# Reshaping a nanobody against a sorbitol transporter subunit

The target is PTS sorbitol transporter subunit IIA from Lachnospiraceae.

Target sequence: MKWNAVITETGSEVMGLLRASNQVDFRPNDRPTDLADYSVSYEGRPSEDLKKGDRIEIGSSSFRIVGLGANVNEKLQTRGTCTMNFSEKHTPATPDSIMLSGIGYPETCIKNGAKISVK

Starting nanobody binder, numbered sequentially: EVQLVESGGGVVQPGRSLRLSCAASGFTLSNHELSWVRQAPGKGLEWIGDISKKGSAWYNPSLKSLVTISRDDSTNTLYLQMNSLRAEDTAIYYCAKYVVDNGQLTELWGKGTLVTVSS

Folding the sequences together gives this model.
């Protein structure tokens, strides 16, 4: 399993940013950050690199990685941070973006206690 | 206008130390978490570390023993101290901060300062 995590906190600005930009920023909860209001905190850092075609399960929703920014894996393996983009677009929005497509509702599946998994 | 300007780069011999500066203008550095990143020739971006607005720093584990990040809010300046420099440390070094722009959490970057480690 490449990633086995649980969402522990959802910042107060996250849903507004999701609606405005189709993006959600994730940060590990193993250190404090001044960006907590703008991000989803999770416990359980990924152990392997992600690749295009992998599936990310978030709560009861499932998404496929359809585009992957060039810096995503370095950032995940060092900072533990990433940006998930739910716009259905394949071209990475930034070098840090995980582009997702699938039958899922990010506004409802991203909540405290939801599990994140990648096999 | 909001700007970050890195300085202090140059040619240094292997084994030496170097301190880089990042001057902030148009905003108060004391209110922001800040980062150092670098890009070696032909390589992707590599995160060096973050520093919180209260001065706590977290580092890329592969660089932790070689670097120290500090801030001086009275001069609105961020620093990167690098020790025991190696040829692999040749890179453009950038400071960065997160901003919210058009409903999106993004990074504002300086233009970078080049460090060349060469005998």
């Amino acid at each position: 399993m490449k990633w086995n995590a649980v969402i522990t906190e959802t910042g107060s600005e996250v849903m507004g940013l999701l609606r405005a930009s189709n993006q959600v920023d994730f940060r590990p909860n193993d250190r404090p950050t001044d960006l907590a209001d703008y991000s989803v905190s999770y416990e359980g850092r990924p152990s392997e690199d992600l690749k295009k075609g992998d599936r990310i399960e978030i709560g009861s929703s499932s998404f496929r990685i359809v585009g992957l920014g060039a810096n995503v894996n370095e950032k995940l393996q060092t900072r533990g941070t990433c940006t998930m983009n739910f716009s259905e677009k394949h071209t990475p929005a930034t070098p840090d973006s995980i582009m997702l497509s699938g039958i899922g509702y990010p506004e409802t599946c991203i909540k405290n206690g939801a599990k994140i998994s990648v096999k | 206008e909001v700007q970050l300007v890195e300085s202090g780069g140059g040619v240094v011999q292997p084994g030496r130390s170097l301190r880089l500066s990042c001057a902030a203008s148009g905003f108060t550095l004391s209110n922001h978490e800040l980062s150092w990143v670098r890009q070696a020739p032909g390589k992707g971006l590599e995160w060096i570390g973050d520093i919180s607005k209260k001065g706590s720093a977290w580092y890329n584990p592969s660089l932790k023993s070689l670097v120290t990040i500090s801030r001086d809010d009275s001069t609105n300046t961020l620093y990167l101290q690098m020790n025991s420099l190696r040829a692999e440390d040749t890179a453009i070094y950038y400071c960065a901060k997160y901003v919210v722009d058009n409903g999106q959490l993004t990074e504002l970057w300086g233009k970078g300062t080049l460090v060349t480690v060469s005998s």

All structures and binding effects here are computed predictions rather than measurements.

## Trial 1: p.Leu105Ile

The binder's Leu105, in CDR3, rests against target Asp25 and Tyr38. How does isoleucine affect the predicted favourability of binding?

Result: It is essentially unaffected, so leucine stays. Ile105 contacts target Asp25 and Leu35, and its backbone hydrogen-bonds to Asp25. Neighbouring binder residues gain hydrogen bonds while binder Ser35 and Asp50 lose target Arg79, so gains and losses may cancel.

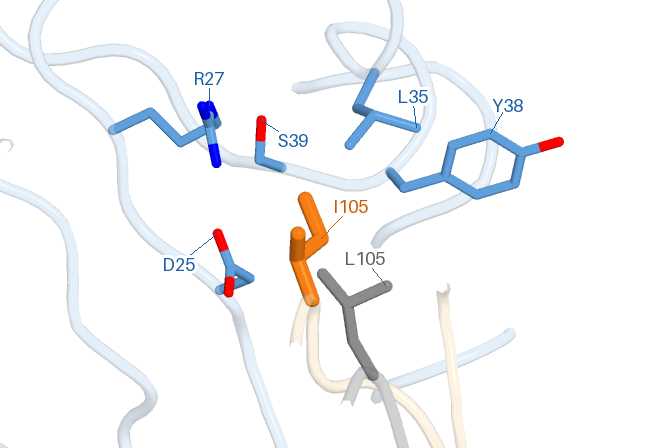
Overlay of p.Leu105Ile near target Asp25, Leu35 and Tyr38, with the old side chain gray, the new orange and target residues blue. Here and below, any dashes link polar atoms that lie close in one sampled model; only those that persist from model to model count as bonds in the text.

## Trial 2: p.Tyr98Lys

In CDR3, Tyr98 touches target Leu35 and hydrogen-bonds to Lys75. Is the lysine variant expected to bind less well than the working design?

Result: Yes, it is predicted to bind less well. Lys98 keeps the Leu35 contact and forms a salt bridge with target Asp25, but repulsion from nearby Lys75 may outweigh that gain.

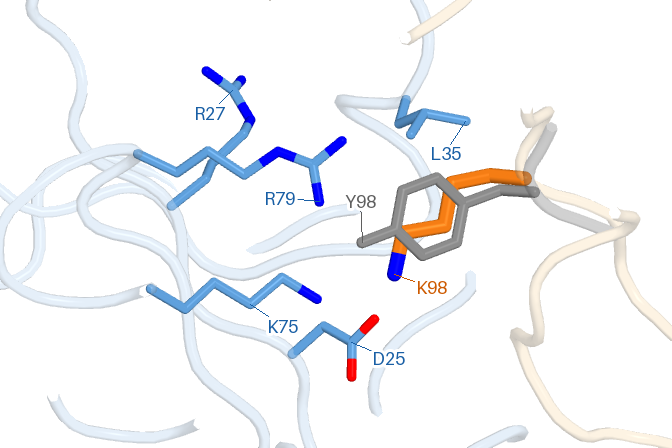
p.Tyr98Lys beside target Asp25, Leu35 and Lys75.

## Trial 3: p.Gly103Lys

The backbone of CDR3's Gly103 hydrogen-bonds to target Ser21. Is lysine predicted to be affinity-enhancing, affinity-reducing or affinity-neutral?

Result: Affinity-neutral in the model, so glycine stays. Lys103 exchanges that bond for packing against target Ala20, apparently an even trade.

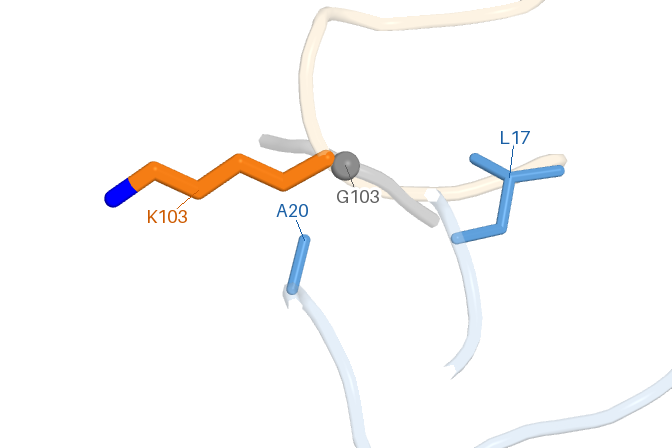
p.Gly103Lys beside target Leu17 and Ala20.

## Trial 4: p.Gln104Arg

Gln104 in CDR3 only grazes target Leu17, Ser21, Gln23 and Thr94. Before arginine goes on an order sheet, is it expected to hurt binding?

Result: No, it is predicted to help, and it joins the working design. Arg104 grazes the same residues, while binder Glu107 gains a salt bridge with target Lys75. The benefit may be indirect.

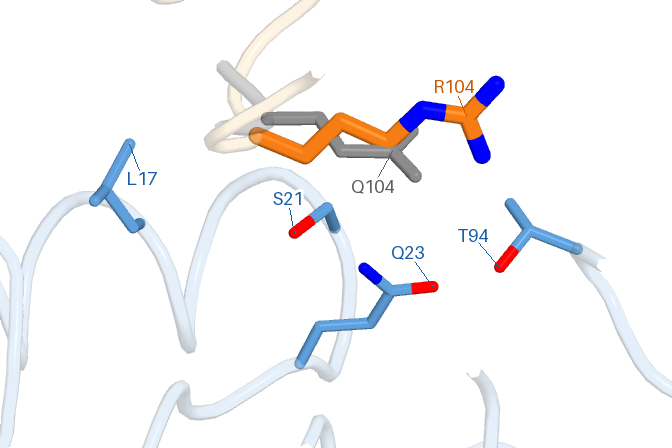
p.Gln104Arg near target Leu17, Ser21, Gln23 and Thr94.

## Trial 5: p.Asn102Arg

CDR3's Asn102 makes no lasting contact with the target. What does arginine do to the computed favourability of binding?

Result: It is about the same, and asparagine stays. Arg102 also finds no stable partner, which probably explains the indifference.

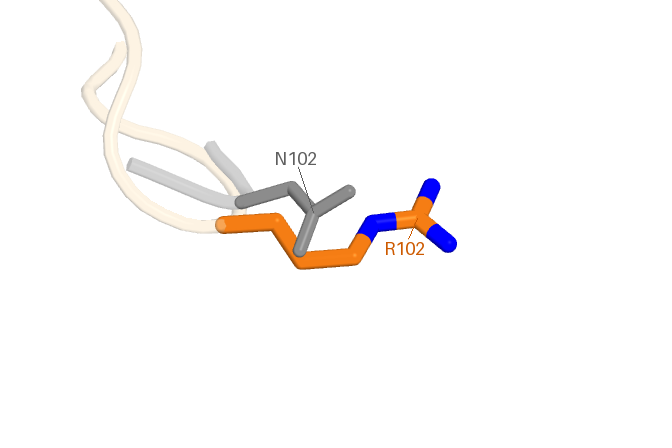
p.Asn102Arg, with no target residue close enough to draw.

## Trial 6: p.Arg104Leu

Binder Arg104 lightly brushes target Leu17, Ser21, Gln23 and Thr94. Should we expect a leucine variant to bind less well than the working design?

Result: Yes, predicted binding is weaker. Leu104 settles against target Gln23, but binder Glu107 loses its bridge to target Lys75, which may contribute.

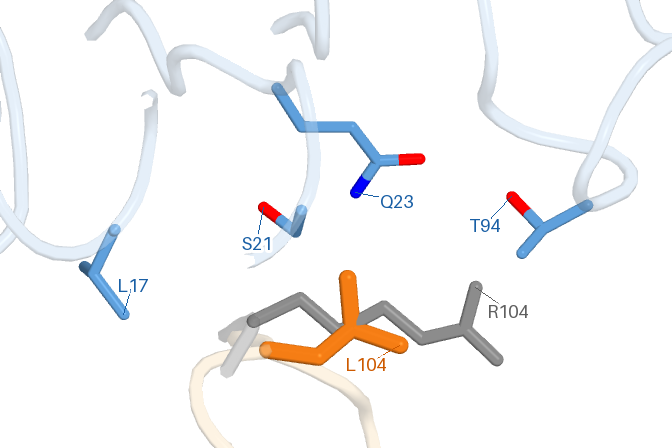
p.Arg104Leu near target Ser21 and Gln23.

## Trial 7: p.Glu33Tyr

Glu33 in CDR1 forms a salt bridge with target Arg27 and hydrogen-bonds to Thr33 and the Asp34 backbone, lying against Asp34 despite their like charges. Does tyrosine enhance, reduce or preserve predicted affinity?

Result: It reduces predicted affinity greatly. The variant cannot be placed reliably on the target, so its contacts are unknown. A bulky, neutral ring probably cannot sustain the carboxylate's polar network.

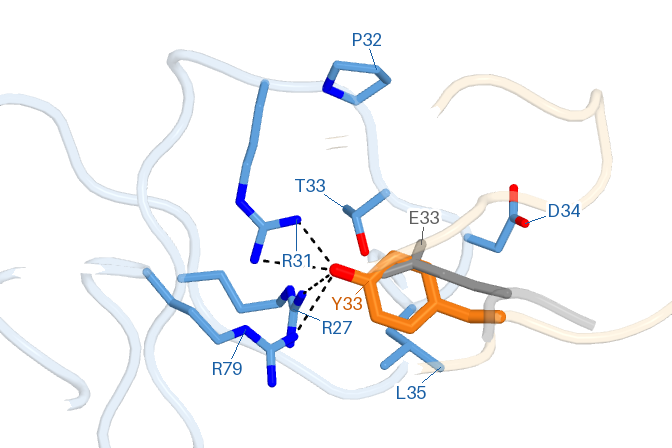
p.Glu33Tyr with target Arg27, Thr33 and Asp34.

## Trial 8: p.Asp50Glu

Asp50 in CDR2 makes salt bridges with target Arg31 and Arg79. Should someone ordering the glutamate variant expect binding to suffer?

Result: Yes, predicted binding suffers. Glu50 pairs with Arg31 but not Arg79. Since the charge is unchanged, the longer side chain probably fits less well.

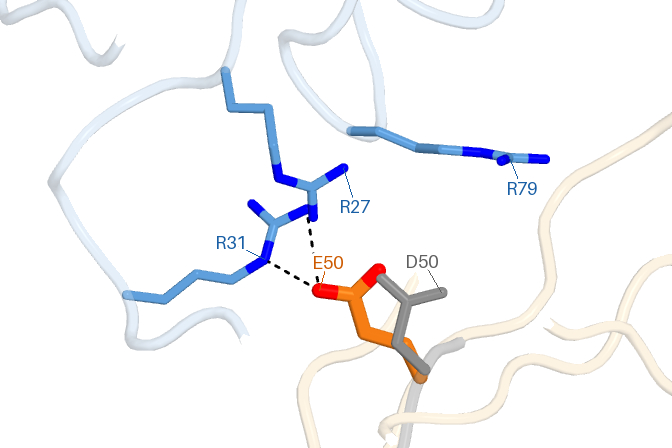
p.Asp50Glu beside target Arg31 and Arg79.

## Trial 9: p.Asp50Tyr

Binder Asp50 offers a small negative group to target Arg31 and Arg79. How does the modelled favourability of binding respond to tyrosine?

Result: It goes down sharply, and no dependable binding arrangement emerges. Lost charge and added bulk could both be responsible.

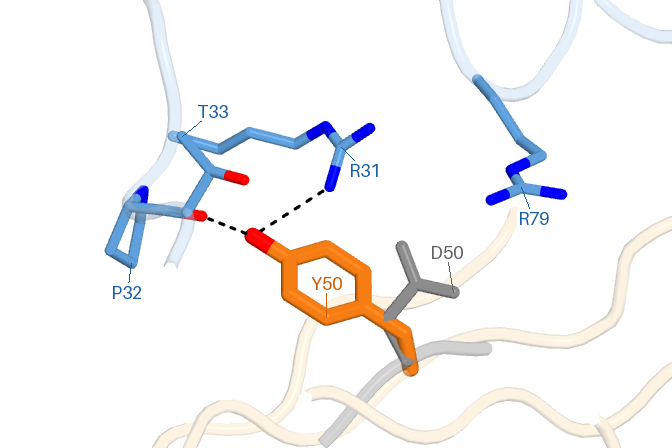
p.Asp50Tyr with target Arg31, Pro32 and Arg79.

## Trial 10: p.Arg104Gly

Binder Arg104 only skims target Leu17, Ser21, Gln23 and Thr94. Is binding expected to weaken with glycine, which has no side chain?

Result: Yes, it is predicted to weaken. Gly104 skims just Leu17 and Ser21. Binder Gly103 switches its backbone hydrogen bond from target Ser21 to Gln23, and binder Leu105 gains contact with target Leu35. The binder's Glu107 keeps its bridge to target Lys75, so that bridge alone cannot explain arginine's advantage.

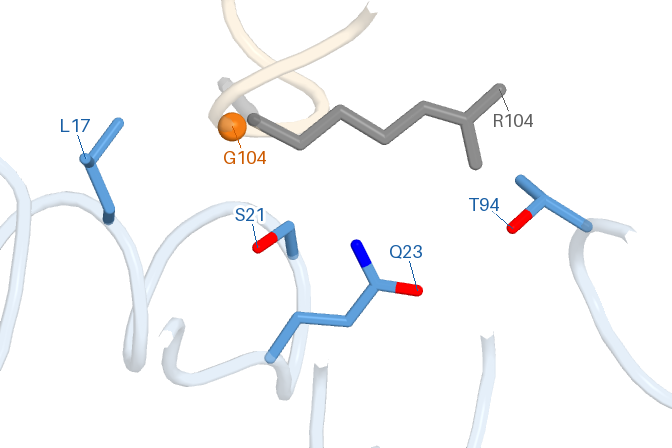
p.Arg104Gly near target Leu17, Ser21 and Gln23.

## Trial 11: p.Val100Tyr

Val100 in CDR3 leans on target Tyr38. How would you categorise tyrosine's predicted effect on affinity: enhancing, reducing or neutral?

Result: Strongly affinity-reducing, by prediction. Tyr100 reaches target Leu17 as well as Tyr38, but binder Gly103, Leu105 and Glu107 lose their contacts with target Ser21, Asp25 and Lys75, respectively. The larger ring seems to displace the loop.

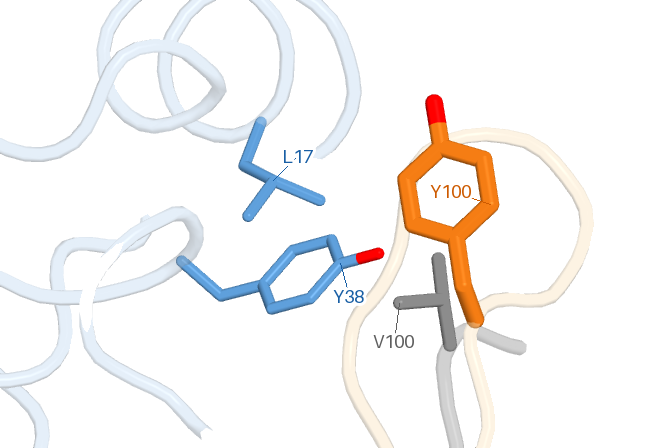
p.Val100Tyr beside target Leu17 and Tyr38.

## Trial 12: p.Arg104Asn

Binder Arg104 has only glancing contact with target Leu17, Ser21, Gln23 and Thr94. Before ordering asparagine here, should we expect it to hurt binding?

Result: Yes, modelled binding suffers. Asn104 hydrogen-bonds to target Ser21 and Gln23, while binder Glu107 loses target Lys75. Leucine, glycine and asparagine all fall short, suggesting that arginine's charge or length matters in a way direct contacts do not reveal.

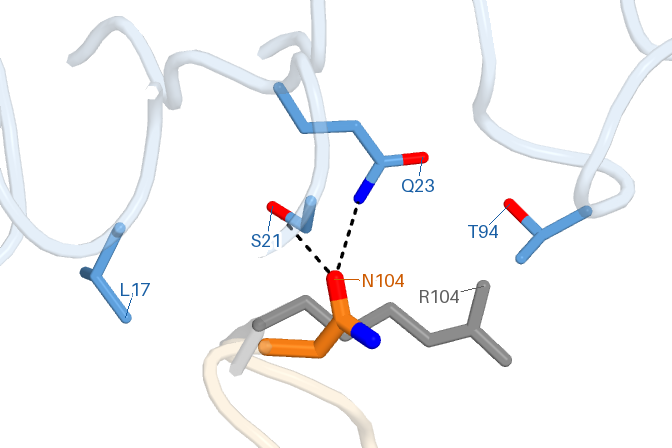
p.Arg104Asn near target Ser21 and Gln23.

## Trial 13: p.Leu105Glu

Binder Leu105 sits against target Asp25 and Tyr38. How is the predicted thermodynamic favourability of binding affected by glutamate?

Result: It falls steeply, leaving no trustworthy model of the complex. Glutamate probably sacrifices hydrophobic packing and brings a repelling charge toward Asp25.

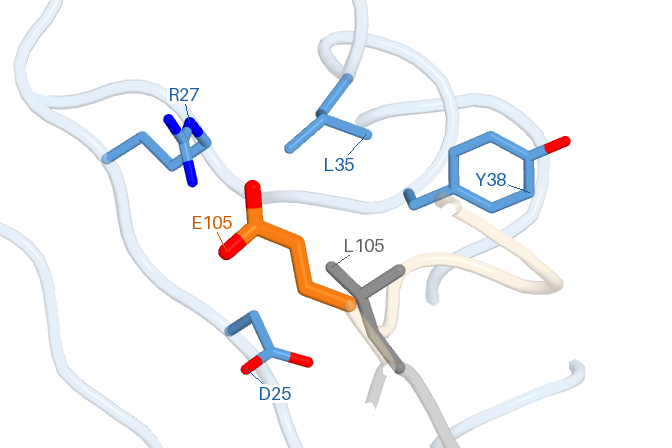
p.Leu105Glu overlaid on the earlier design's pose, near target Asp25 and Tyr38.

## Trial 14: p.Leu105Gln

Now uncharged glutamine replaces binder Leu105 beside target Asp25 and Tyr38. Would this variant be expected to bind less well than the working design?

Result: Yes, it is predicted to bind far less well, and the placement is again uncertain. Charge alone therefore seems an insufficient explanation. With isoleucine tolerated, this position appears to need a hydrophobic side chain.

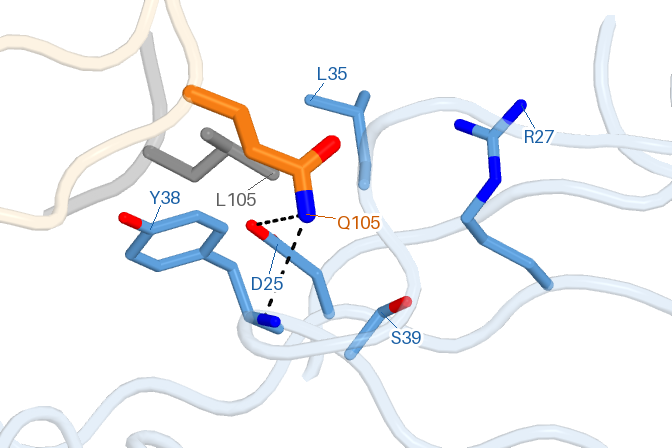
p.Leu105Gln with target Asp25, Leu35 and Tyr38.

## Trial 15: p.Ser52Leu

Ser52 in CDR2 scarcely reaches target Asp34. Is this substitution predicted to be affinity-enhancing, affinity-reducing or affinity-neutral?

Result: Strongly affinity-enhancing in the model, and it enters the working design. Leu52 nestles against target Pro32 and Asp34, probably covering loop surface that the small serine leaves open.

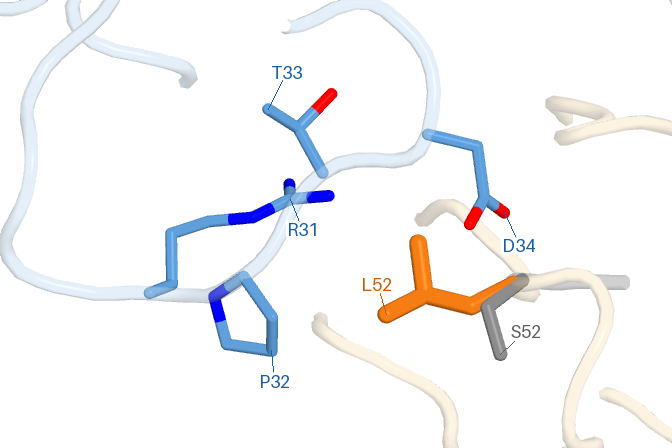
p.Ser52Leu beside target Pro32 and Asp34.

## Trial 16: p.Lys53Tyr

CDR2's Lys53 lies against target Asp34 and hydrogen-bonds to it through the binder backbone. If we ordered the tyrosine variant, should we expect binding to suffer?

Result: Yes, computed binding suffers. Tyr53 keeps both interactions, so the contacts do not explain the decline. Lysine's positive charge may better suit the acidic Asp34.

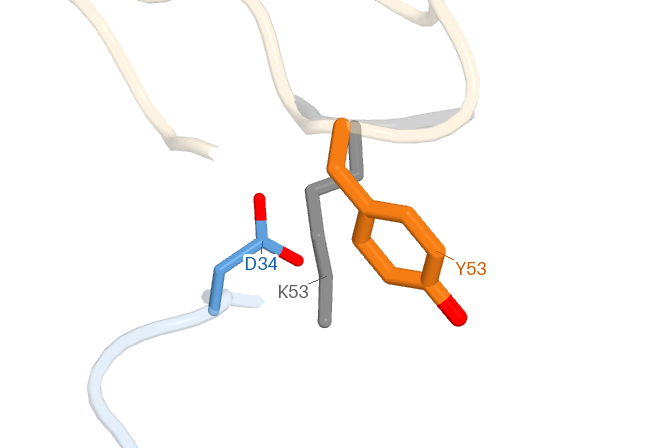
p.Lys53Tyr beside target Asp34.

## Trial 17: p.Trp58Glu

Trp58 in CDR2 presses against target Arg31 and Pro32. What happens to the predicted favourability of binding with glutamate?

Result: It drops a long way. Glu58 retains only Pro32. Despite some new packing elsewhere, binder Glu33 loses a salt bridge to target Arg31, and binder Asp50 and Asn60 lose packing against target Arg31 and Thr78, respectively. The broad indole ring may hold Arg31 in place for its acidic partners.

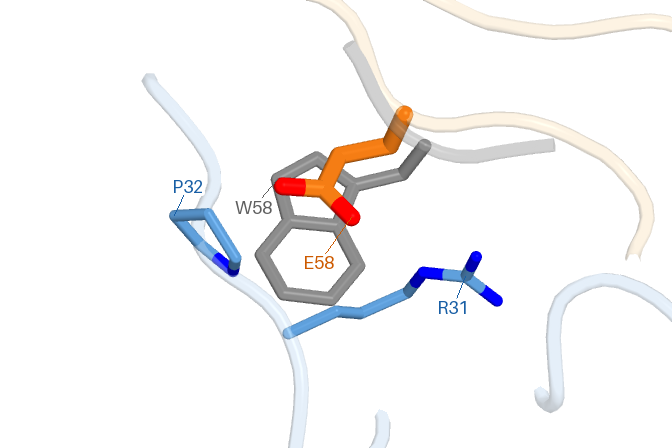
p.Trp58Glu beside target Arg31 and Pro32.

## Trial 18: p.Asp50Gln

In the working design, binder Asp50 now lies against target Arg31 and forms a salt bridge with it. Would you class glutamine as enhancing, reducing or neutral for predicted affinity?

Result: It greatly reduces predicted affinity. Gln50 holds no persistent contact. Binder Glu33 gains target Leu35 but loses its Arg31 bridge, and binder Tyr98 loses its hydrogen bond to target Lys75. Taken with glutamate and tyrosine, this suggests that position 50 needs both negative charge and a short side chain.

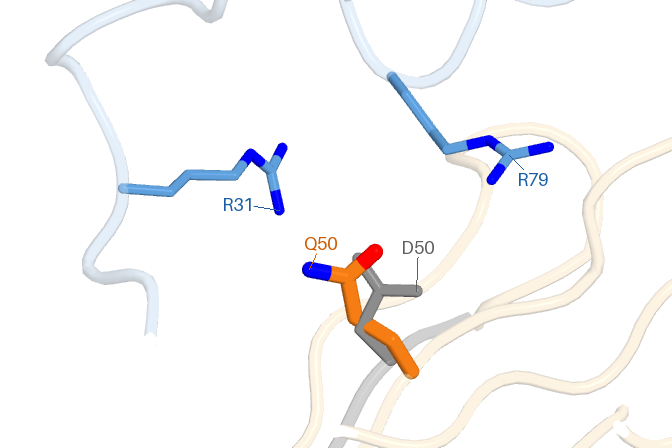
p.Asp50Gln with target Arg31 and Arg79.

## What this target wants from a binder

The best design overall carries p.Ser52Leu and p.Gln104Arg. It is predicted to bind far better than the starting nanobody, with a confidently modelled interface.

Final sequence: EVQLVESGGGVVQPGRSLRLSCAASGFTLSNHELSWVRQAPGKGLEWIGDILKKGSAWYNPSLKSLVTISRDDSTNTLYLQMNSLRAEDTAIYYCAKYVVDNGRLTELWGKGTLVTVSS

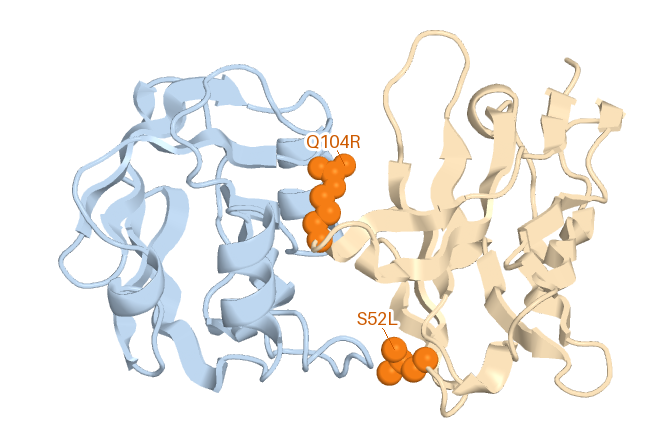
The final complex, with the target pale blue, the binder pale orange, and the p.Ser52Leu and p.Gln104Arg side chains as orange spheres.

The predictions favour acidic binder residues facing target Arg27 and Arg31: glutamate at 33 and the shorter aspartate at 50. Along the target loop from Arg31 to Asp34, they favour hydrophobic packing from binder Leu52 and Trp58, with Lys53 alongside.

In CDR3, they favour tyrosine over lysine at 98, compact valine at 100, arginine at 104, and leucine or isoleucine at 105. Positive charge at 102 or 103 brings no predicted gain. Framework Leu45, Trp47 and Asn60 contact the target's helical stretch from Asn71 to Arg79, as does binder Glu107, but their preferences are untested.

The predictions argue against tyrosine at binder positions 33, 50, 53 and 100, glutamate at 58, and polar side chains at 105. They also caution against judging a substitution by its new contacts alone, since a local gain can come with losses elsewhere.